# Designing an antibody Fv against a Luteibacter DUF2188 domain-containing protein

Target: MQRTTLYLPFTTSPRGVWNVRRNADIIGQFPTRDEAMRHALSMIESITVHGGQPVDLKVEDEDGTWHLAELPEVTRRRI

Starting Fv (numbered sequentially within VH and VL): VH: QVQLQQSGPDVVRPGVSVKISCKGSGYTFTDFNMHWVKQSHAKSLEWIGVILVRSGKTKYNQKFKGKAAITVDKSSSTAYLELARLTSEDSAIYYCASAPRRYDMDYWGQGTSVTVSS VL: DIVLTQSPATLSVTPGDSVSLSCRASQTVEIDLHWYQQKSHESPRLLIKYINESVSGIPSRFSGSGSGTDFTLSINSVETEDFGMYFCQQKDKKNRTFGAGTKLELK

The predicted pose of the binder on its target:
Amino acid sequence: MQRTTLYLPFTTSPRGVWNVRRNADIIGQFPTRDEAMRHALSMIESITVHGGQPVDLKVEDEDGTWHLAELPEVTRRRI
Amino acid sequence: QVQLQQSGPDVVRPGVSVKISCKGSGYTFTDFNMHWVKQSHAKSLEWIGVILVRSGKTKYNQKFKGKAAITVDKSSSTAYLELARLTSEDSAIYYCASAPRRYDMDYWGQGTSVTVSS
Amino acid sequence: DIVLTQSPATLSVTPGDSVSLSCRASQTVEIDLHWYQQKSHESPRLLIKYINESVSGIPSRFSGSGSGTDFTLSINSVETEDFGMYFCQQKDKKNRTFGAGTKLELK
Repeated sequence: MQRTTLYLPFTTSPRGVWNVRRNADIIGQFPTRDEAMRHALSMIESITVHGGQPVDLKVEDEDGTWHLAELPEVTRRRI
Repeated sequence: QVQLQQSGPDVVRPGVSVKISCKGSGYTFTDFNMHWVKQSHAKSLEWIGVILVRSGKTKYNQKFKGKAAITVDKSSSTAYLELARLTSEDSAIYYCASAPRRYDMDYWGQGTSVTVSS
Repeated sequence: DIVLTQSPATLSVTPGDSVSLSCRASQTVEIDLHWYQQKSHESPRLLIKYINESVSGIPSRFSGSGSGTDFTLSINSVETEDFGMYFCQQKDKKNRTFGAGTKLELK
């Protein structure tokens, strides 16, 4: 019914901070993109399994283009 | 230090073309896309388009298709904006902009004034 | 295309005042809403990215907020160096569009 979207903006800074966002809220910060992605997928699984809400993950590549992330099969179970 | 150095001002007659240059330095030129933005004195900023510097592929604001052509010379780390069949509506300041610090239009050139005078 | 409407067109303030600049979108904008500053005779510079993310080298008195169609740039305790134009900008799949700007000027 109502969808939640998480965002992983592209960034490479000297400090190596990668943000996971829920709209205006930064809900996680990580030193690598892989760690940020792994955390985002874990949060999606929790939200989907416990809340029953569909969750999308959008990931920005280095060109600034957003892609809808392909979710693991277990997290694709929703609603 | 990151710099985007643009060519100097142009005063031209209606109907001709103009080509503006933008030289990037202080970063790996081919790693980042180059955008062009128009600013008229009475109007907000308008995005013209982008060139994907590594591939040479372009994307344009529909409004500027047929007016603008964006190119790049990788060997000189220079991007170009060509504006065709100029009218007084093309009189503006034109900026190049890039994301050497990992955002789309993070750093901007100093601007190039184009004046179309009859 | 998404239209961004900024208000007010002009803000006249005294240094030390705190102000809010509005940007309203004609359609929902997700997180690709950004703010630029342009001082007189200068190029634009990025102030805030992704609604509210700080940019390195930008004073902490600048902050962003909002969601959906309503976004705000806040400046706590305006300094004399802050006078100039402020633009919001969105990115979608087709285009990048800017608001018409708000001029911040000395009262």

All structures and binding effects here are computed predictions, not measurements.

## VL I31V + D32T + Y50N

What happens with smaller side chains in CDR-L1 and CDR-L2?

Result: Predicted binding is much weaker, and the variant has no reliable pose. In the starting design, which remains the template, VL Ile31 rests on target Tyr7, Asn23 and Trp66, while VL Asp32 and Tyr50 hydrogen-bond to target Trp66 and Glu60, respectively. Shrinking all three may remove too much support.

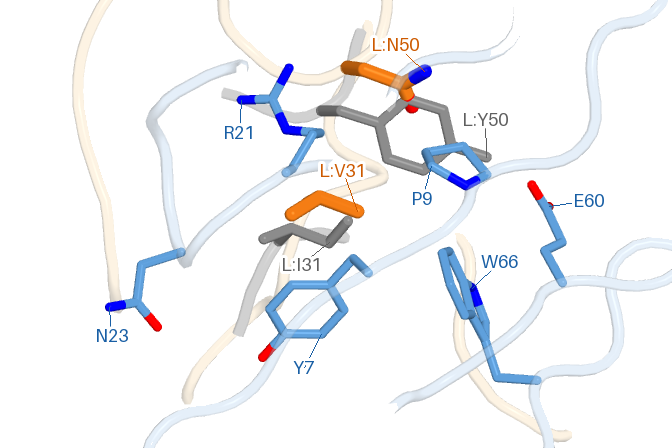
VL I31V and Y50N near target Tyr7, Arg21, Glu60 and Trp66, with old side chains gray, new ones orange and target residues blue. Only one of the repeated predictions is pictured each time, with dashes for its possible hydrogen bonds; the discussion ignores those that don't recur across predictions.

## VH N33Y + VL N52K

How does a ring in CDR-H1 fare alongside a positive charge in CDR-L2?

Result: Predicted binding is stronger, and this variant becomes the template. VH Asn33 only grazed the target, but tyrosine reaches target Thr12 and hydrogen-bonds to the Glu62 backbone. VL Lys52 trades hydrogen bonds with target Arg21 and Ala24 for packing on Ala24 and a salt bridge to Asp25. The pose also shifts, so the credit cannot be divided.

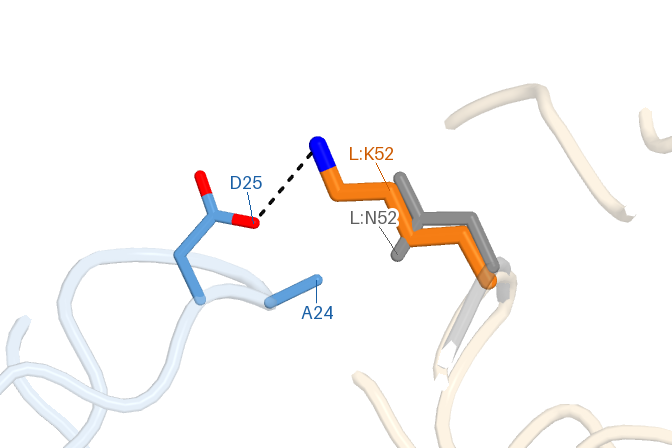
VL N52K beside target Ala24 and Asp25, with the old binder superimposed on the new pose.

## VH Y33W + R54K

What about enlarging that ring and swapping a basic residue in CDR-H2?

Result: The pair is expected to hurt. VH Trp33 keeps the backbone hydrogen bond and spreads across target Glu62 to Gly64, while VH Lys54 loses arginine's faint contacts. The pose moves, costing VH Asp31 its hydrogen bond to target Thr12. More local packing need not improve the whole interface.

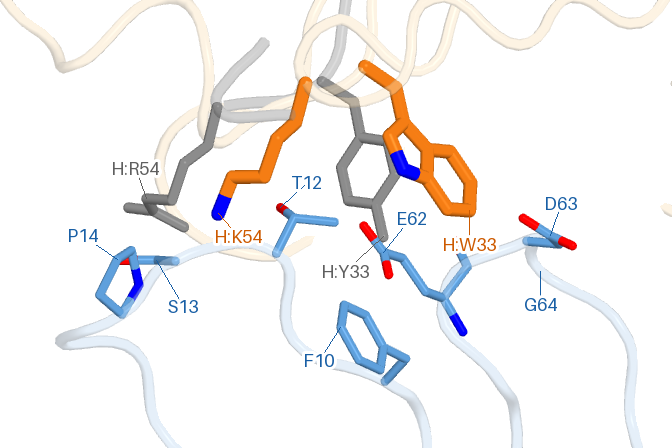
VH Y33W and R54K near target Thr12, Pro14, Glu62 and Asp63.

## VH Y103H + VL D32K + E53W

What follows from histidine in CDR-H3 and two fewer acids in VL?

Result: Binding is predicted to be far weaker, with no dependable pose. VL Lys32 might have relieved repulsion from target Glu60, but it replaces a hydrogen-bond partner of Trp66. Tryptophan cannot make VL Glu53's salt bridge to target Arg21, and VH Tyr103's contacts with target Asp63 and Gly64 are also at risk.

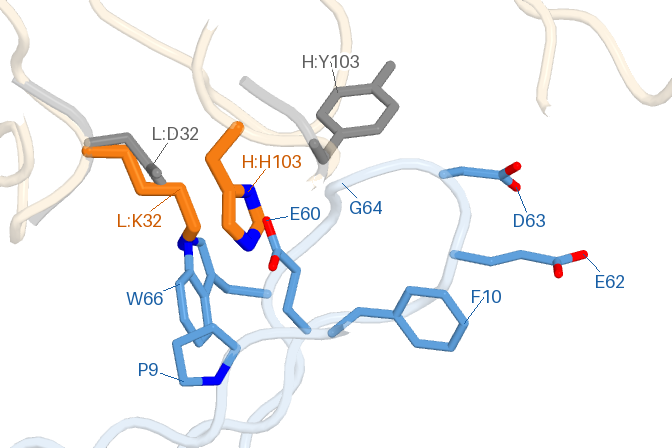
VH Y103H and VL D32K near target Glu60, Asp63 and Trp66, with the variant superimposed on the earlier pose.

## VH D31N + VL E30G

Does neutralizing an acid in each CDR1 matter?

Result: Predicted binding weakens. VH Asn31 preserves a backbone hydrogen bond to target Thr12 and adds contact with Pro14. VL Gly30 gives up glutamate's hydrogen bond to target Tyr7 and salt bridge to Lys58, making it the likelier cause.

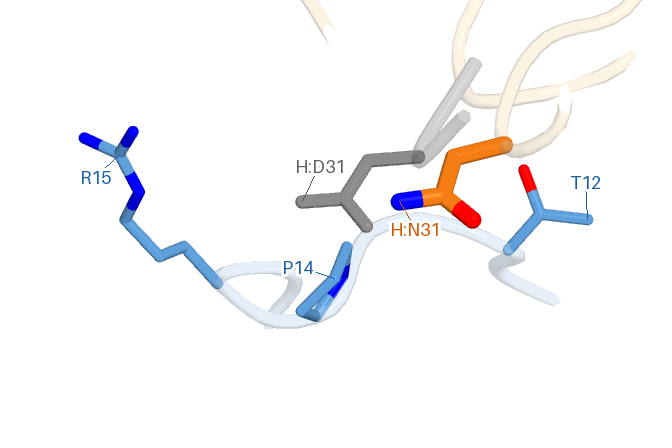
VH D31N beside target Thr12, Pro14 and Arg15.

## VH K59N + VL Y50D + K91E

How does a more negative binding surface fare?

Result: These changes are expected to hurt greatly, and no trustworthy pose emerges. VL Lys91 formed a salt bridge with target Glu60, which glutamate would probably repel. The variant also replaces VL Tyr50, which lay against target Arg21, and VH Lys59, which hydrogen-bonded to the target Asp63 backbone.

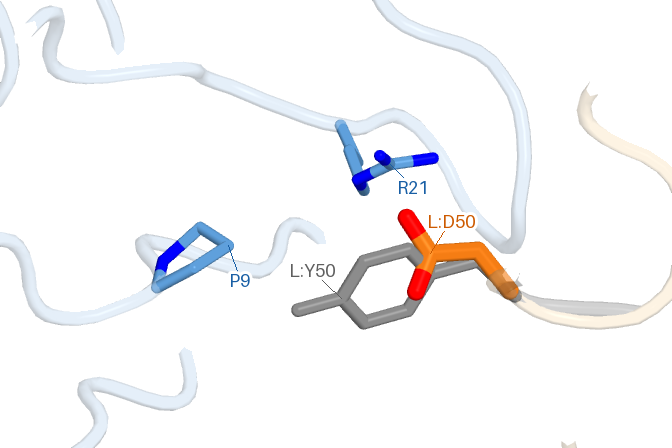
VL Y50D near target Pro9 and Arg21, with the variant superimposed on the earlier pose.

## VH D31T + R101Y

What if uncharged residues enter CDR-H1 and CDR-H3?

Result: Predicted binding is about the same, so the template stays. VH Thr31 retains the hydrogen bond to target Thr12, since it uses the backbone. VH Tyr101 engages the target loop from Thr11 to Pro14, which arginine hardly reached. The contacts do not explain why this brings no gain.

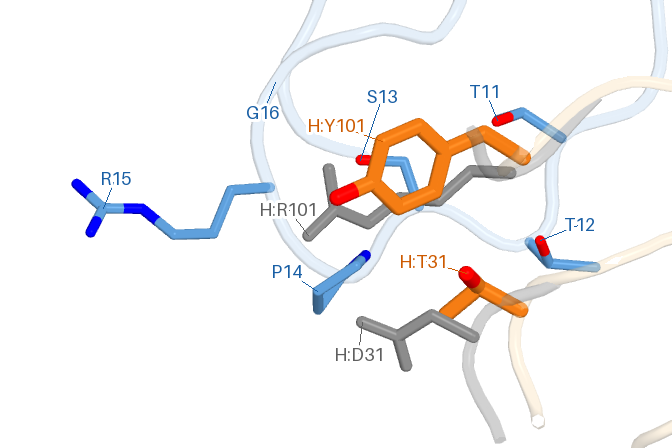
VH R101Y and D31T along the target loop from Thr11 to Gly16.

## VH L52I + VL D32E + K93N

What comes of an isomer in CDR-H2, a longer acid in CDR-L1 and an amide in CDR-L3?

Result: Predicted binding strengthens, making this the new template. VH Ile52 packs against target Glu62 and Asp63, where leucine had little contact. VL Glu32 adds packing to its hydrogen bond with target Trp66, though it remains near the like-charged Glu60. VL Asn93, unlike the loosely placed lysine, settles on target Thr65 and Trp66 and hydrogen-bonds to the latter's backbone. All three plausibly improve the fit.

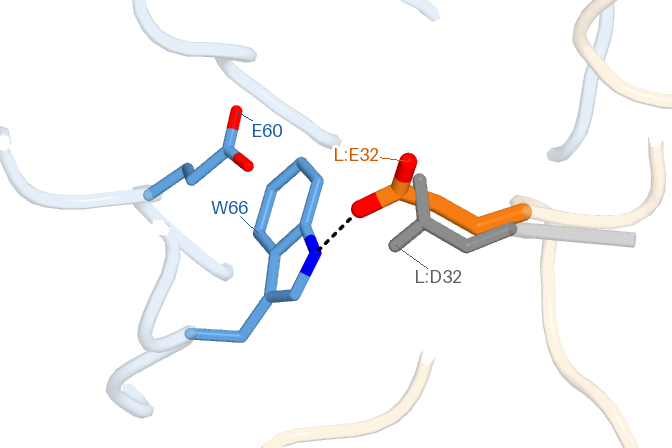
VL D32E beside target Glu60 and Trp66.

## VH I52R + K59E + VL E32Y

What happens when CDR-H2 charges are rearranged and CDR-L1 gains a ring?

Result: The variant has much weaker predicted binding. VL Tyr32 replaces charge repulsion with a hydrogen bond to target Glu60. However, VH Arg52 loses the packing on target Glu62 and Asp63, VH Glu59 loses lysine's hydrogen bond to target Thr65, and VH Tyr33 releases target Glu62. Losing this acidic loop may outweigh any local gain.

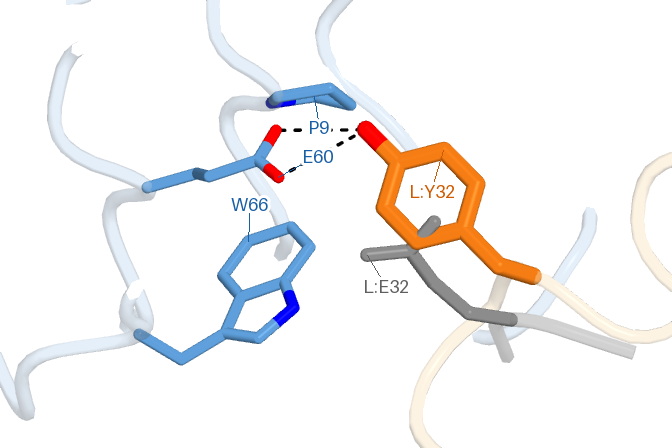
VL E32Y near target Pro9, Glu60 and Trp66.

## VH D31E + Y103H + VL I31F

How do larger residues in both CDR1 loops combine with histidine in CDR-H3?

Result: Together they are expected to hurt. VH Glu31 trades contact with target Pro14 for a backbone hydrogen bond to Thr12, and VH His103 loses tyrosine's packing on target Pro9. VL Phe31 reaches target Arg21 and Trp66 but leaves Asn23, and its bulk may disturb VL Glu30, which stops packing on target Lys58.

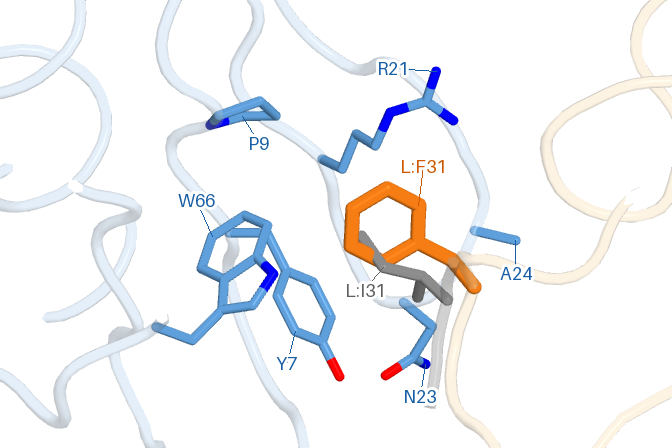
VL I31F among target Tyr7, Arg21, Asn23, Ala24 and Trp66.

## VH A99G + VL E32Y

How does the CDR-L1 tyrosine behave when paired with glycine in CDR-H3?

Result: Predicted binding falls sharply. VL Tyr32 makes no lasting contact this time, forfeiting glutamate's hold on target Trp66. VH Ala99 only brushed target Thr12, but glycine may loosen its loop. Both variants with VL Tyr32 fare badly, although neither isolates it.

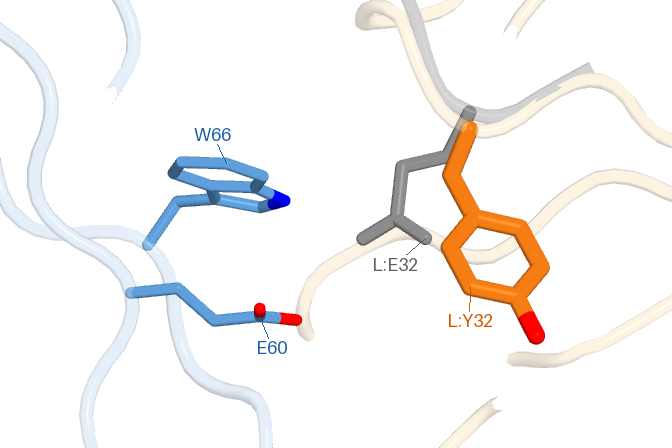
VL E32Y beside target Glu60 and Trp66.

## VH R102Y + VL I31T + E53Q

What about neutral polar residues in CDR-H3, CDR-L1 and CDR-L2?

Result: A large loss of binding is predicted. VL Thr31 keeps isoleucine's packing partners and adds a hydrogen bond to target Arg21, while VH residue 102 contributes little contact before or after. VL Gln53 touches target Ile26 but loses the Arg21 salt bridge, a plausible source of the decline.

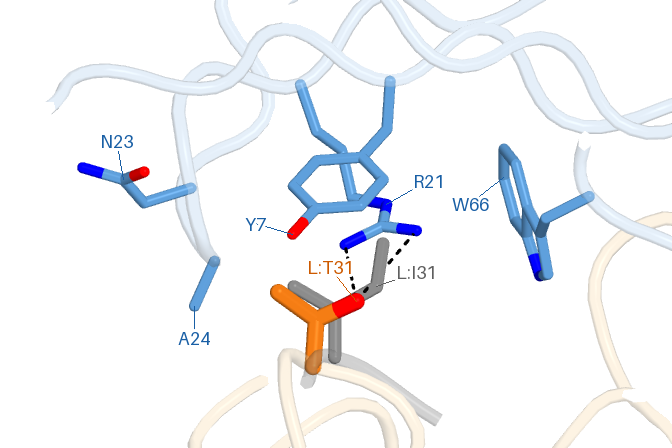
VL I31T among target Tyr7, Arg21, Asn23 and Ala24.

## VH D31I + F32W + VL Y50E

What does a greasier CDR-H1 do alongside another acid in CDR-L2?

Result: Predicted binding is far weaker, even though VL Glu50 gains a salt bridge to target Arg21. VH Ile31 and Trp32 lose the packing on target Pro14 and Ser13, although the former gains a backbone hydrogen bond to Thr12. Every variant replacing VL Tyr50 fares badly, suggesting that its ring matters.

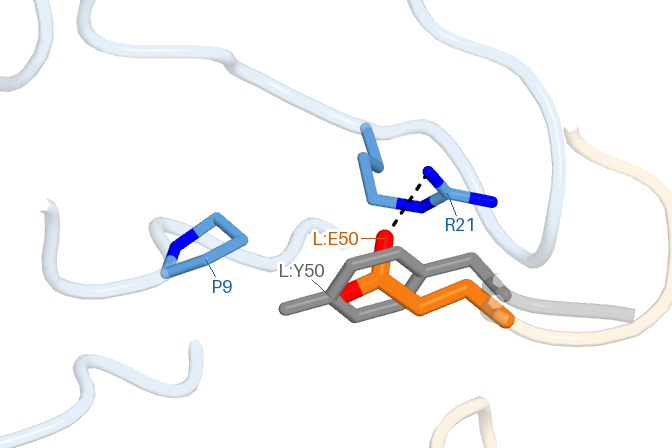
VL Y50E beside target Pro9 and Arg21.

## VH R101G + VL I31N + N93K

What follows from glycine in CDR-H3, an amide in CDR-L1 and restoring lysine in CDR-L3?

Result: The changes are expected to hurt badly, and the pose is uncertain. Removing VH Arg101 should ease repulsion from target Arg15. Yet the variant also replaces VL Ile31's hydrophobic surface against target Tyr7 and VL Asn93's fit on target Thr65 and Trp66, which probably cost more.

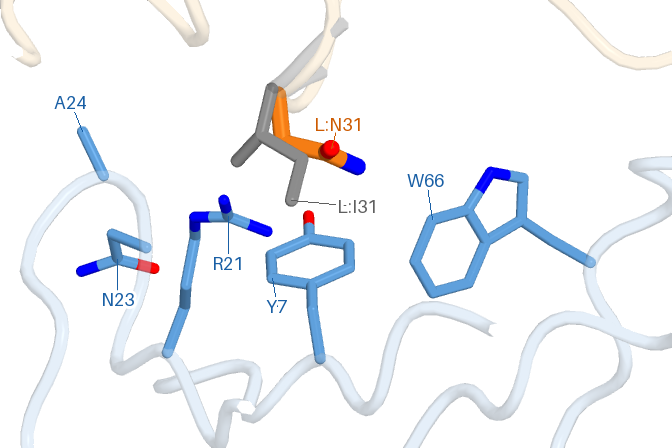
VL I31N near target Tyr7, Asn23 and Ala24.

## VH Y103T + VL I51F

Can CDR-H3 trade away a ring while CDR-L2 gains one?

Result: Predicted binding is weaker. VL Phe51 touches target Ala24 just as isoleucine did, but VH Thr103 no longer reaches target Pro9, and VL Glu32 stops packing on target Trp66. As with histidine, a smaller residue at VH 103 seems a poor substitute.

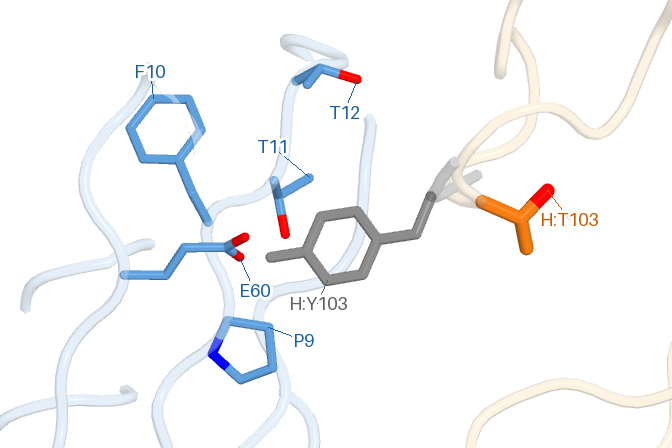
VH Y103T near target Pro9, Phe10 and Glu60.

## VH F32H + R102D

How do a polar ring in CDR-H1 and a charge reversal in CDR-H3 fare?

Result: Little difference in binding is predicted, and the template is kept. VH His32 loses phenylalanine's contact with target Ser13, while neither residue at VH 102 holds the target steadily. Both positions appear to tolerate these changes.

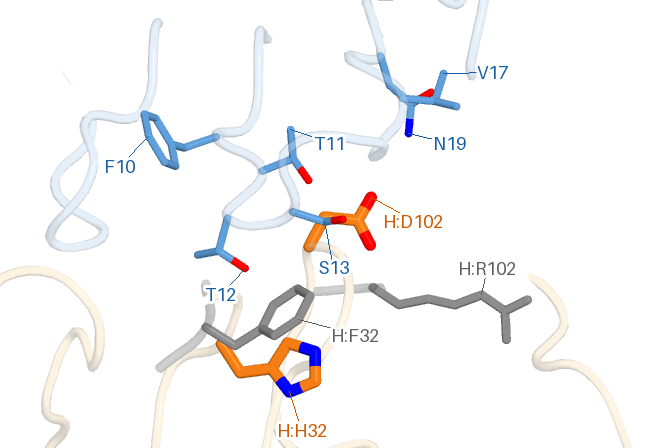
VH R102D and F32H near target Thr11, Thr12, Ser13 and Asn19.

## VH Y33N + VL E53N + N93S

What happens with smaller polar residues in CDR-H1, CDR-L2 and CDR-L3?

Result: This variant is expected to bind more weakly. VH Asn33 only skims target Thr12 and Glu62, and VL Asn53 reduces the salt bridge with target Arg21 to a hydrogen bond. VL Ser93 still bonds to the target Trp66 backbone but no longer packs on that residue. These losses probably add up.

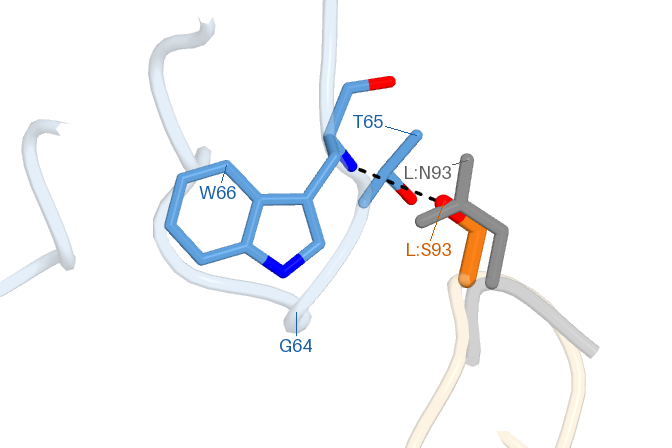
VL N93S beside target Gly64, Thr65 and Trp66.

## VH Y33N + VL E32D + N93K

What if these positions return to their starting residues?

Result: Predicted binding is much weaker. VH Asn33 and VL Asp32 keep their hydrogen bonds to target Glu62 and Trp66, respectively, but lose their packing, and VL Lys93 scarcely reaches target Thr65. Hydrogen bonds alone seem insufficient here.

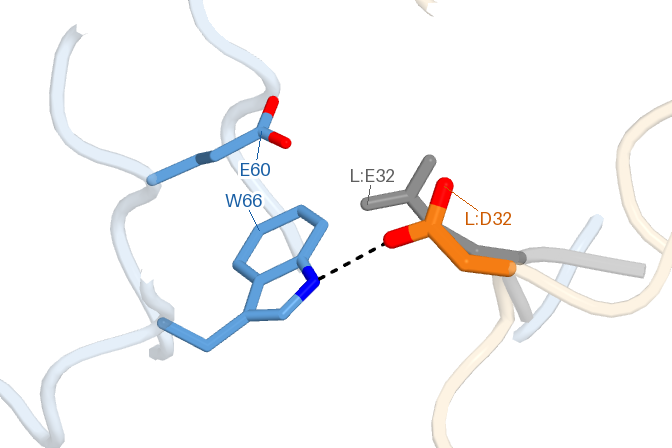
VL E32D beside target Glu60 and Trp66.

## The final design and what the target wants

The best design carries VH N33Y + L52I and VL D32E + N52K + K93N. Its modelled interface is confident, and predicted binding is much stronger than at the start.

Final sequence: VH: QVQLQQSGPDVVRPGVSVKISCKGSGYTFTDFYMHWVKQSHAKSLEWIGVIIVRSGKTKYNQKFKGKAAITVDKSSSTAYLELARLTSEDSAIYYCASAPRRYDMDYWGQGTSVTVSS VL: DIVLTQSPATLSVTPGDSVSLSCRASQTVEIELHWYQQKSHESPRLLIKYIKESVSGIPSRFSGSGSGTDFTLSINSVETEDFGMYFCQQKDNKNRTFGAGTKLELK

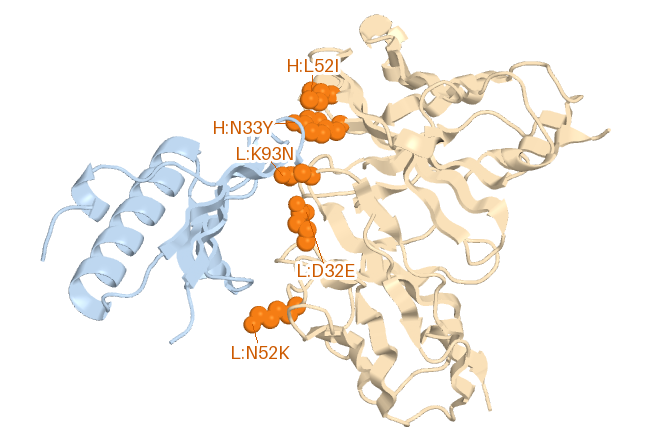
The whole final complex, with the target pale blue, the binder pale orange and side chains that differ from the start as orange spheres.

Because changes always came in groups, each position's role is an inference. Along the target's strands, the predictions favor complementary charges: VL Glu30 for Lys58, VL Lys52 for Asp25, VL Glu53 for Arg21 and VL Lys91 for Glu60.

They also favor close packing around those pairs. VL Ile31 offers a medium-sized hydrophobe to target Tyr7, and VL Tyr50 a ring to target Arg21. VL Glu32 and Asn93 both pack on and hydrogen-bond to target Trp66, while VH Lys59 bonds to target Thr65. The target's loops suit VH Tyr33 at Thr12 and Glu62, VH Ile52 at Glu62 and Asp63, and VH Tyr103 at Pro9.

VH 31, 32, 101 and 102 accept some substitutions with little predicted effect. Elsewhere, the predictions argue against breaking the salt bridges, shrinking the tyrosines, or adding bulk or charge at the expense of an existing fit.